# Side-chain swaps in a nanobody against thioredoxin

The target, thioredoxin: MSLKFTDENFEQEVIKADTLVLVDFYADWCGPCKMMAPVIDELSSDFEGTIKVGKLNVDNSPATSSKYKVMTIPTLLFIKNGEVVDTIIGVVPKATLVEKINSFK

The starting nanobody, numbered sequentially along its chain: EVQLVESGGGLVQPGGSLTLSCAASGSTFISYASAWYRQAPGKKRELVAGIFNDDGTFYMDSVKGRFTISRDNAKNSVYLQMNSLRAEDTAVYYCAAFFIATEDTSGLEQYWGQGTLVTVSS

Modelled complex:
Amino acid sequence: MSLKFTDENFEQEVIKADTLVLVDFYADWCGPCKMMAPVIDELSSDFEGTIKVGKLNVDNSPATSSKYKVMTIPTLLFIKNGEVVDTIIGVVPKATLVEKINSFK
Amino acid sequence: EVQLVESGGGLVQPGGSLTLSCAASGSTFISYASAWYRQAPGKKRELVAGIFNDDGTFYMDSVKGRFTISRDNAKNSVYLQMNSLRAEDTAVYYCAAFFIATEDTSGLEQYWGQGTLVTVSS
């Protein structure tokens, strides 16, 4: 349900987006990342048409994770107008993310 | 330091039920999200169910309606009620706890139990 962001599409889908973009940096081996996946899917559905919500696999897209200096996962980046406006490192409940999304919309 | 101890695993017939328990010591679950994972032989560890500190829950699709995760903060414990068990539910089940991120801390601490074996034999 959430968008898939990669090294190949990040510029067009995230940087050049006209809306706030929430990017979840994850890996398949990351236990706490898997806990965030259903939260990210729900947010993508809840905010469809309003903001973009997606995930980036750091093993498959190392250039982007290196560019943003994502050293630990899960890391959630809030990007607006091509710039990072907030960062959350680690596991957070959905309600916290909804609050942040609404503050930046 | 937080220590997690699972219990309740065992051998059960298809269609049967088990309750897994995960007791924490050294700290409380109130600052942690908790989850059950499982790993079958030759497969990657997969998330089964999780519960956040605000009692929000989620389940993998194949266990929805059959499994229920819950917690009891007074007993510092998390439970997985497994009903209508199937052969494909056979795995070692692990309890995990993940520190919830706040504005003052990252949520990087994670703790895992030793695992408890569940065998569903037809």

All structures and effects were computed, by comparing predicted interfaces, and none was measured.

## CDR2 and CDR3 along the target's Ile89 to Pro93

The first step, Asn53Pro in the nanobody's CDR2, gave a far poorer predicted binder than the starting design. Asn53 had only grazed the target's Pro93, yet with proline there the nanobody could not be placed reliably on the target. Proline restricts the backbone and removes an amide hydrogen, so it may have distorted the loop.

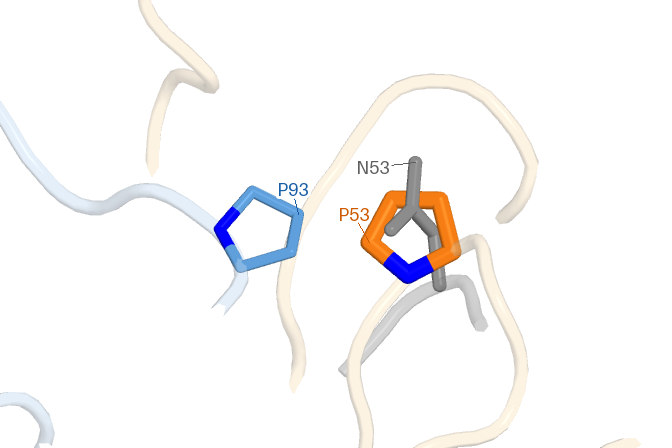
Asn53Pro beside the target's Pro93, with the old side chain in gray, the new one in orange and target residues in blue. The close-ups each come from a single predicted structure, whose polar contacts are dashed; the text goes by what most predictions agree on, which may be fewer bonds.

Pairing Asp54Glu in CDR2 with Leu108Val in CDR3 also made a much poorer predicted binder. Asp54 had brushed the target's Pro93, while Leu108 had rested against its Thr72 and Ile89. One swap lengthened an acidic side chain and the other shortened a hydrophobic one, but no dependable complex emerged, and this step alone could not separate their effects.

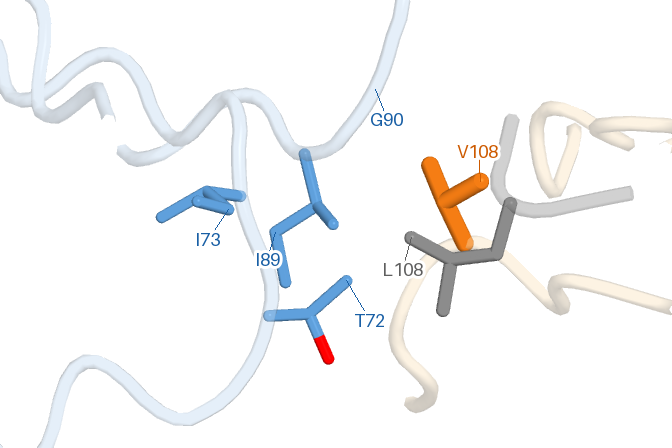
Leu108Val with the target's Thr72, Ile73, Ile89 and Gly90.

With the neighboring CDR3 swaps Phe99Tyr and Ile100Met, the nanobody was a poorer predicted binder. Phe99 had made slight contact with the target's Val91, and Ile100 had leaned on its Pro93. The variant's placement was uncertain, so either the added hydroxyl or the trade of a branched side chain for a flexible one could have been responsible.

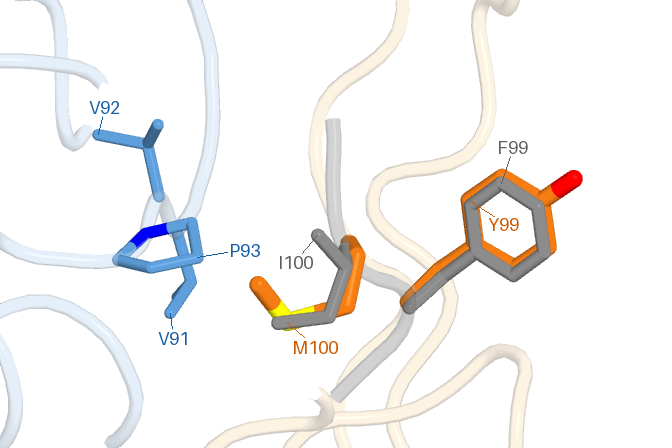
Phe99Tyr and Ile100Met near the target's Val91, Val92 and Pro93.

Phe52Tyr, alone in CDR2, produced a far poorer predicted binder. Phe52 had nestled among the target's Met35, Met36, Val39, Val91, Val92 and Pro93, whereas the variant found no convincing fit. Tyrosine differs by just a hydroxyl, which suggests that this hydrophobic patch had neither room nor a hydrogen-bond partner for it.

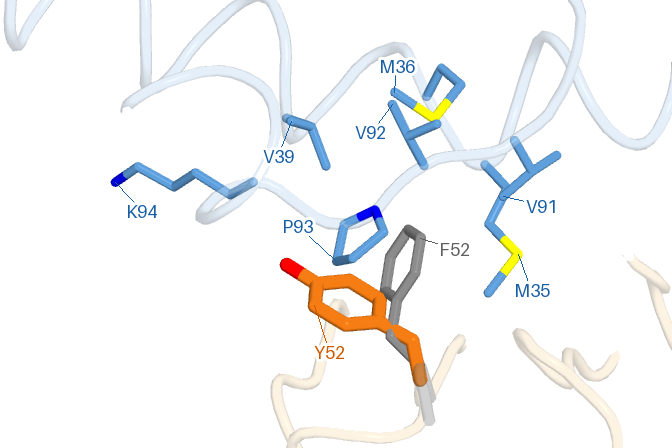
Phe52Tyr laid onto the earlier design's pose, among target residues including Met35, Val39, Val91 and Pro93.

Next came Ala33Val in CDR1 with Asn53Arg in CDR2, and the result was a much poorer predicted binder. Ala33 had sat against the target's Met35, with Asn53 at the edge of its Pro93. Both swaps added bulk and arginine added charge. Crowding was plausible, but there was no trustworthy complex to show it.

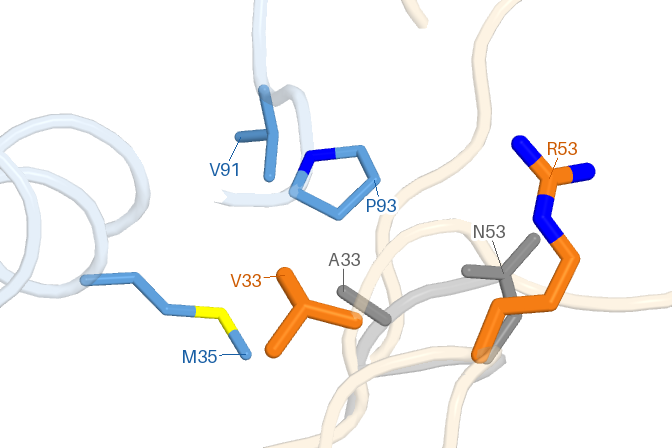
Ala33Val and Asn53Arg laid onto the earlier design's pose, with the target's Met35, Val91 and Pro93.

Tried by itself, Leu108Val left the nanobody about as good a predicted binder as before. The shorter side chain still reached the target's Thr72 but no longer its Ile89, and the nanobody's Tyr37 stopped packing against the target's Gly31. These losses seemed tolerable, which pointed to Asp54Glu, or the combination, as the trouble in the second step. The starting design remained the current lead.

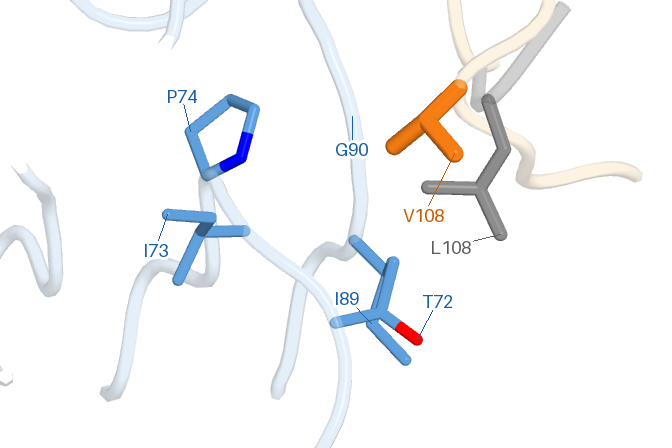
Leu108Val with the target's Thr72, Ile73, Pro74, Ile89 and Gly90.

Phe99Leu in CDR3 yielded a better predicted binder, which became the current lead. Leucine skimmed the target's Val91 just as phenylalanine had, and the nanobody's Leu108 lost its contact with the target's Ile89. The contacts therefore did not explain the gain. A smaller, nonaromatic side chain may have suited the shape of the loop itself.

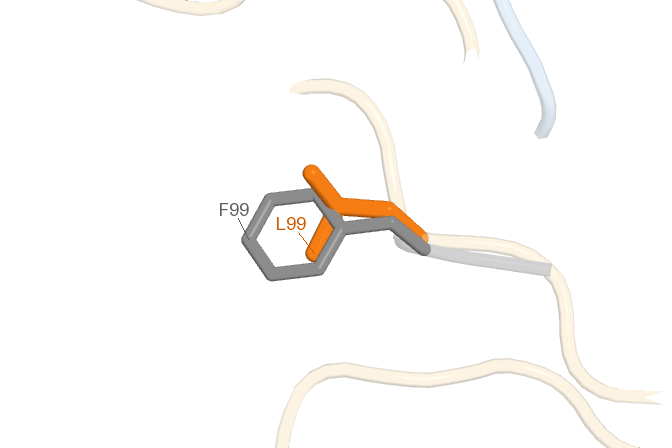
Phe99Leu, with no target residue close enough to be drawn.

## CDR1 and CDR2 around the target's Met35

Adding Gly50Lys in CDR2 to the current lead made it a far poorer predicted binder. Gly50 had lain just within reach of the target's Met35, and the lysine variant had no well-defined position on the target. A long, charged side chain was probably hard to accommodate beside a hydrophobic methionine, where there had been no side chain at all.

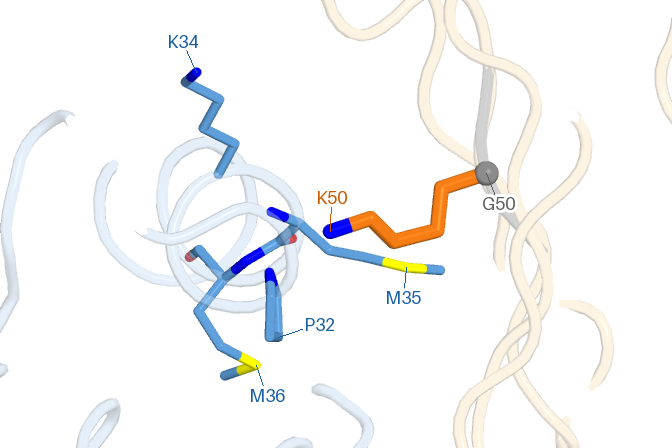
Gly50Lys laid onto the earlier design's pose, with the target's Pro32, Lys34, Met35 and Met36.

Ser34Tyr in CDR1 and Phe52Met in CDR2 together gave a poorer predicted binder. Tyr34, like the serine, only brushed the target's Met35. Met52 kept contact with the target's Met35 and Val91 but gave up Val39, Val92 and Pro93, and the nanobody's Ala35 no longer packed against Met35. Methionine seemed to cover the patch less fully than a flat ring, although Tyr34 may have shared the blame.

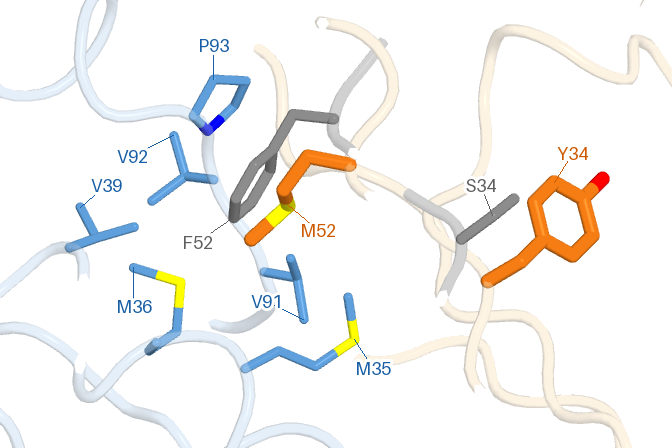
Phe52Met and Ser34Tyr, with target residues including Met35, Val39, Val91 and Pro93.

The single CDR1 swap Ala33Ile led to a much poorer predicted binder. Alanine's methyl group had pressed against the target's Met35, and with isoleucine the arrangement of the complex became uncertain. Both branched replacements tried here had now fared badly, valine as part of a pair and isoleucine alone, suggesting a space that fitted only a small residue.

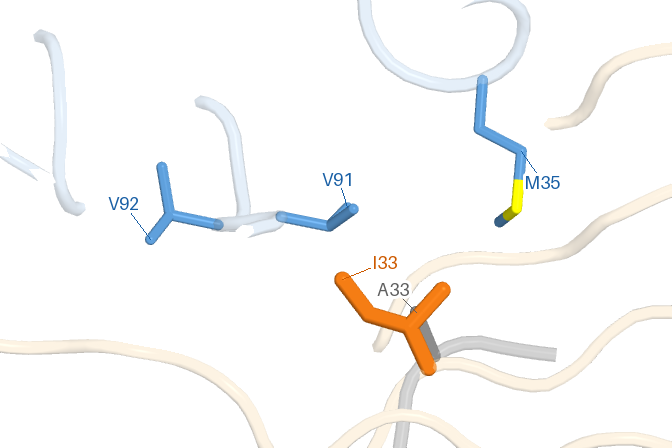
Ala33Ile beside the target's Met35, Val91 and Val92.

## The loops facing the target's Val91 and Pro93

When Ile100Ala and Thr105Pro were made together in CDR3, the nanobody became a far poorer predicted binder. In the current lead, Ile100 lay against the target's Val91 and Pro93, while Thr105 had no consistent partner. The variant could not be placed with confidence. Alanine would have removed much of that hydrophobic contact, but proline could also have bent the loop unfavorably.

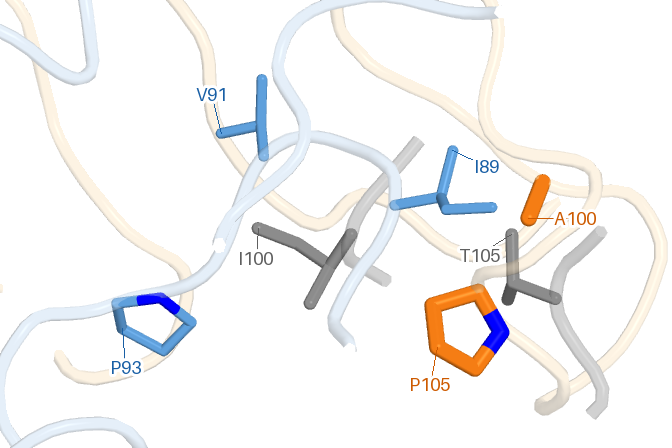
Ile100Ala and Thr105Pro laid onto the earlier design's pose, with the target's Ile89, Val91 and Pro93.

Combining Ile51Val in CDR2 with Ile100Met in CDR3 likewise gave a much poorer predicted binder. Ile51 had scarcely met the target's Met35, whereas Ile100 had covered its Val91 and Pro93, and the variant lacked a reliable fit. Met100 had now appeared in two poorer variants, hinting that isoleucine's shape mattered as well as its hydrophobicity, though neither step isolated it.

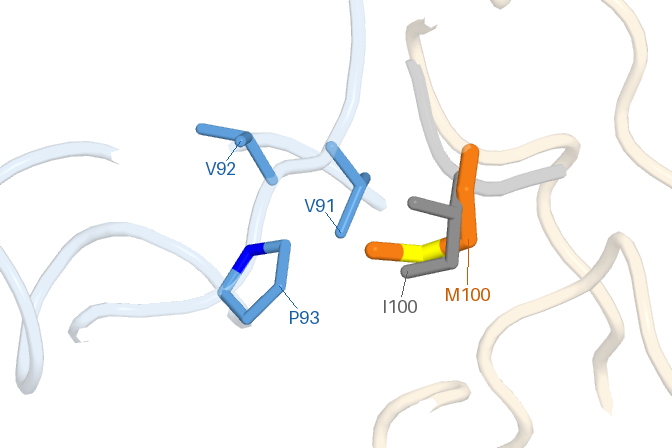
Ile100Met next to the target's Val91, Val92 and Pro93.

The step joining Phe52Val in CDR2 to Leu108Tyr in CDR3 produced a far poorer predicted binder. Phe52 had spanned the target's Met35, Val39, Val91, Val92 and Pro93, and Leu108 in this lead had rested on the target's Pro32. No credible complex remained. Valine was probably too short to replace the ring, and the bulkier Tyr108 may have added a cost of its own.

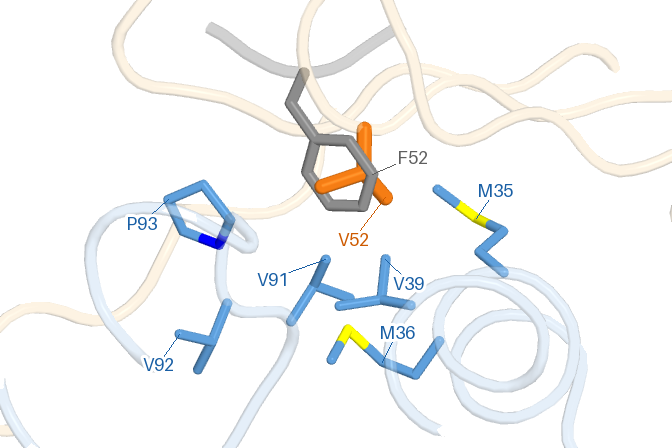
Phe52Val among the target's Met35, Met36, Val39, Val91, Val92 and Pro93.

A variant carrying Phe52Tyr in CDR2 and Leu99Tyr in CDR3 was a much poorer predicted binder too. Phe52's broad hydrophobic contact and Leu99's light touch on the target's Val91 gave way to an unresolved placement. Phe52Tyr had been very costly alone and could have accounted for this, leaving the effect of Tyr99 unclear. The current lead still carried only Phe99Leu.

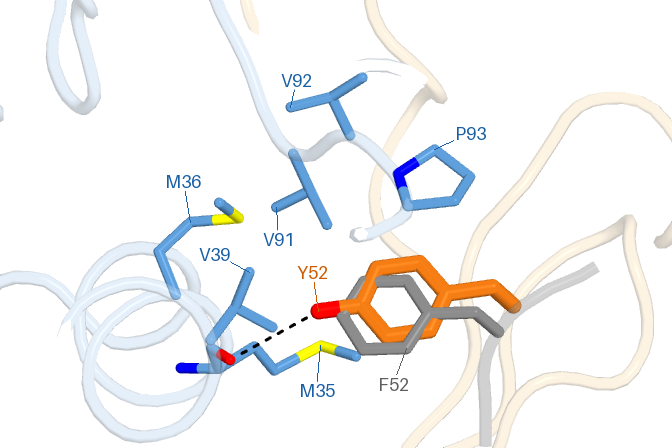
Phe52Tyr among the target's Met35, Met36, Val39, Val91, Val92 and Pro93.

## Rim and center: the target's Pro32, Met35, Ile89 and Pro93

Gly56Ser in CDR2 and Gln110Glu in CDR3 made a better predicted binder, and both were carried forward in the current lead. Ser56 lightly touched the target's Pro93, where glycine had made no steady contact, and Glu110 lay against the target's Pro32 as glutamine had. Serine may have steadied its loop, or the new negative charge may have helped. The small change in contacts did not settle which swap mattered.

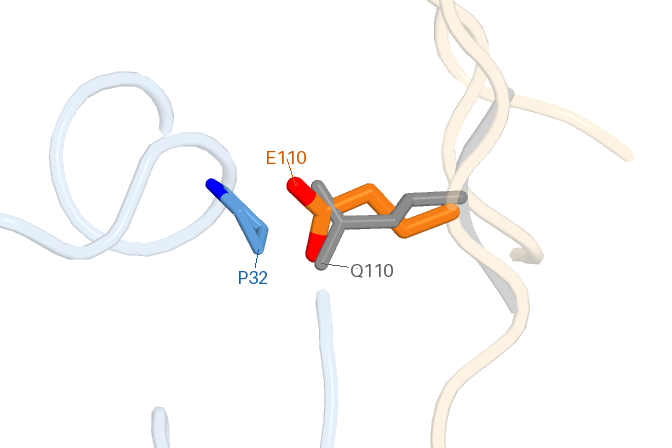
Gln110Glu beside the target's Pro32.

After Gly107Val in CDR3, the nanobody was neither a better nor a poorer predicted binder, and the swap was not kept. Gly107 had only grazed the target's Ile89 in this lead, and valine made no lasting contact. The added side chain apparently found nothing to grip and little to disturb.

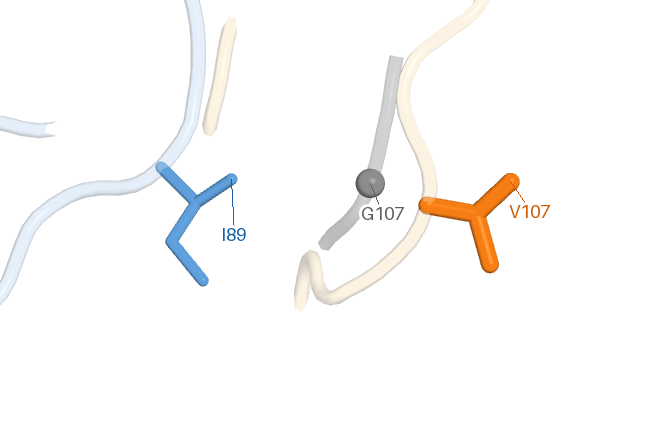
Gly107Val near the target's Ile89.

Ala35Ile in CDR1, made with Ile100Gln in CDR3, resulted in a far poorer predicted binder. Ala35 had fitted against the target's Met35 and Ile100 against its Val91 and Pro93, but the variant had no dependable orientation. One swap put bulk into a probably tight space, and the other set a polar amide on a hydrophobic surface. Either could have caused the loss.

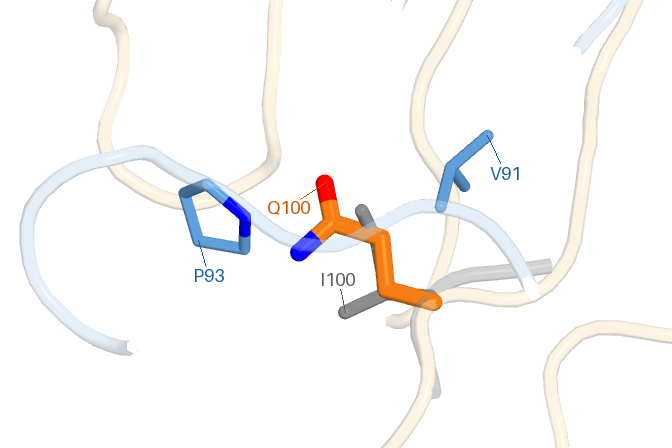
Ile100Gln with the target's Val91 and Pro93.

Asn53Asp in CDR2 gave a comparable predicted binder, so the current lead stayed as it was. Both residues just brushed the target's Pro93. Aspartate is close to asparagine in size and shape, so the earlier loss with proline more likely reflected backbone geometry than a need for asparagine's amide.

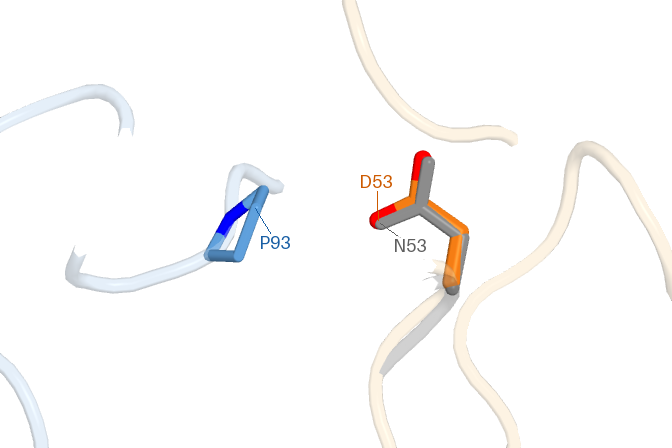
Asn53Asp beside the target's Pro93.

With Ser106Pro in CDR3, the nanobody was a better predicted binder and became the current lead. Ser106 had touched the target's Ile89 in the starting design but by now had no steady contact. Pro106 packed against Ile89, and the nanobody's Gly107 regained a backbone hydrogen bond to that residue, although the nanobody's Phe98 lost contact with the target's Val91. The proline ring probably supplied hydrophobic surface while holding the loop alongside the target's strand.

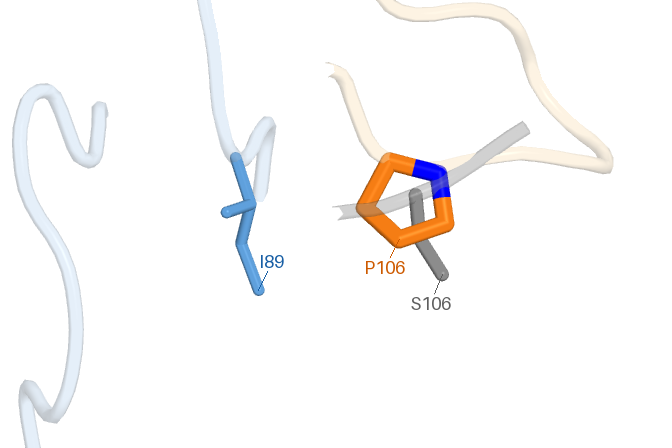
Ser106Pro beside the target's Ile89.

## The interface as a whole

The best design combined Gly56Ser, Phe99Leu, Ser106Pro and Gln110Glu. It was a far better predicted binder than the starting nanobody, and its interface was modelled with confidence.

Its sequence: EVQLVESGGGLVQPGGSLTLSCAASGSTFISYASAWYRQAPGKKRELVAGIFNDDSTFYMDSVKGRFTISRDNAKNSVYLQMNSLRAEDTAVYYCAAFLIATEDTPGLEEYWGQGTLVTVSS

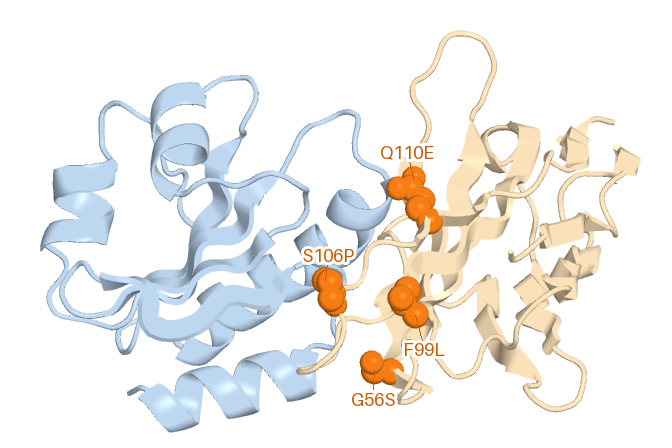
The whole final complex, with the target in pale blue, the nanobody in pale orange and the side chains that differ from the start as orange spheres.

The predictions favored a closely fitted hydrophobic center. The nanobody's Phe52 bridged the target's helical Met35 and Val39 and its loop from Val91 to Pro93, and every variant that replaced it fared worse. The same held for the nanobody's Ile100, against the target's Val91 and Pro93, although it was never changed alone. Around the target's Met35, small residues were favored at nanobody positions 33 and 50, and probably 35, with the nanobody's Leu47 and Phe98 completing the packing.

Hydrogen bonds to the target's backbone framed this center, linking the nanobody's Tyr37, Ala101 and Gly107 to the target's Gly31, Val91 and Ile89, respectively. In the surrounding nanobody loops, the predictions favored leucine at 99, proline at 106, and serine at 56 together with glutamate at 110. They tolerated aspartate at 53 and valine at 107 or 108.

They argued against a hydroxyl on the nanobody's Phe52, bulk or charge crowded against the target's Met35, and proline at nanobody position 53. Less certainly, they also disfavored a smaller residue at 52, glutamate at 54, and a short, flexible or polar replacement for Ile100.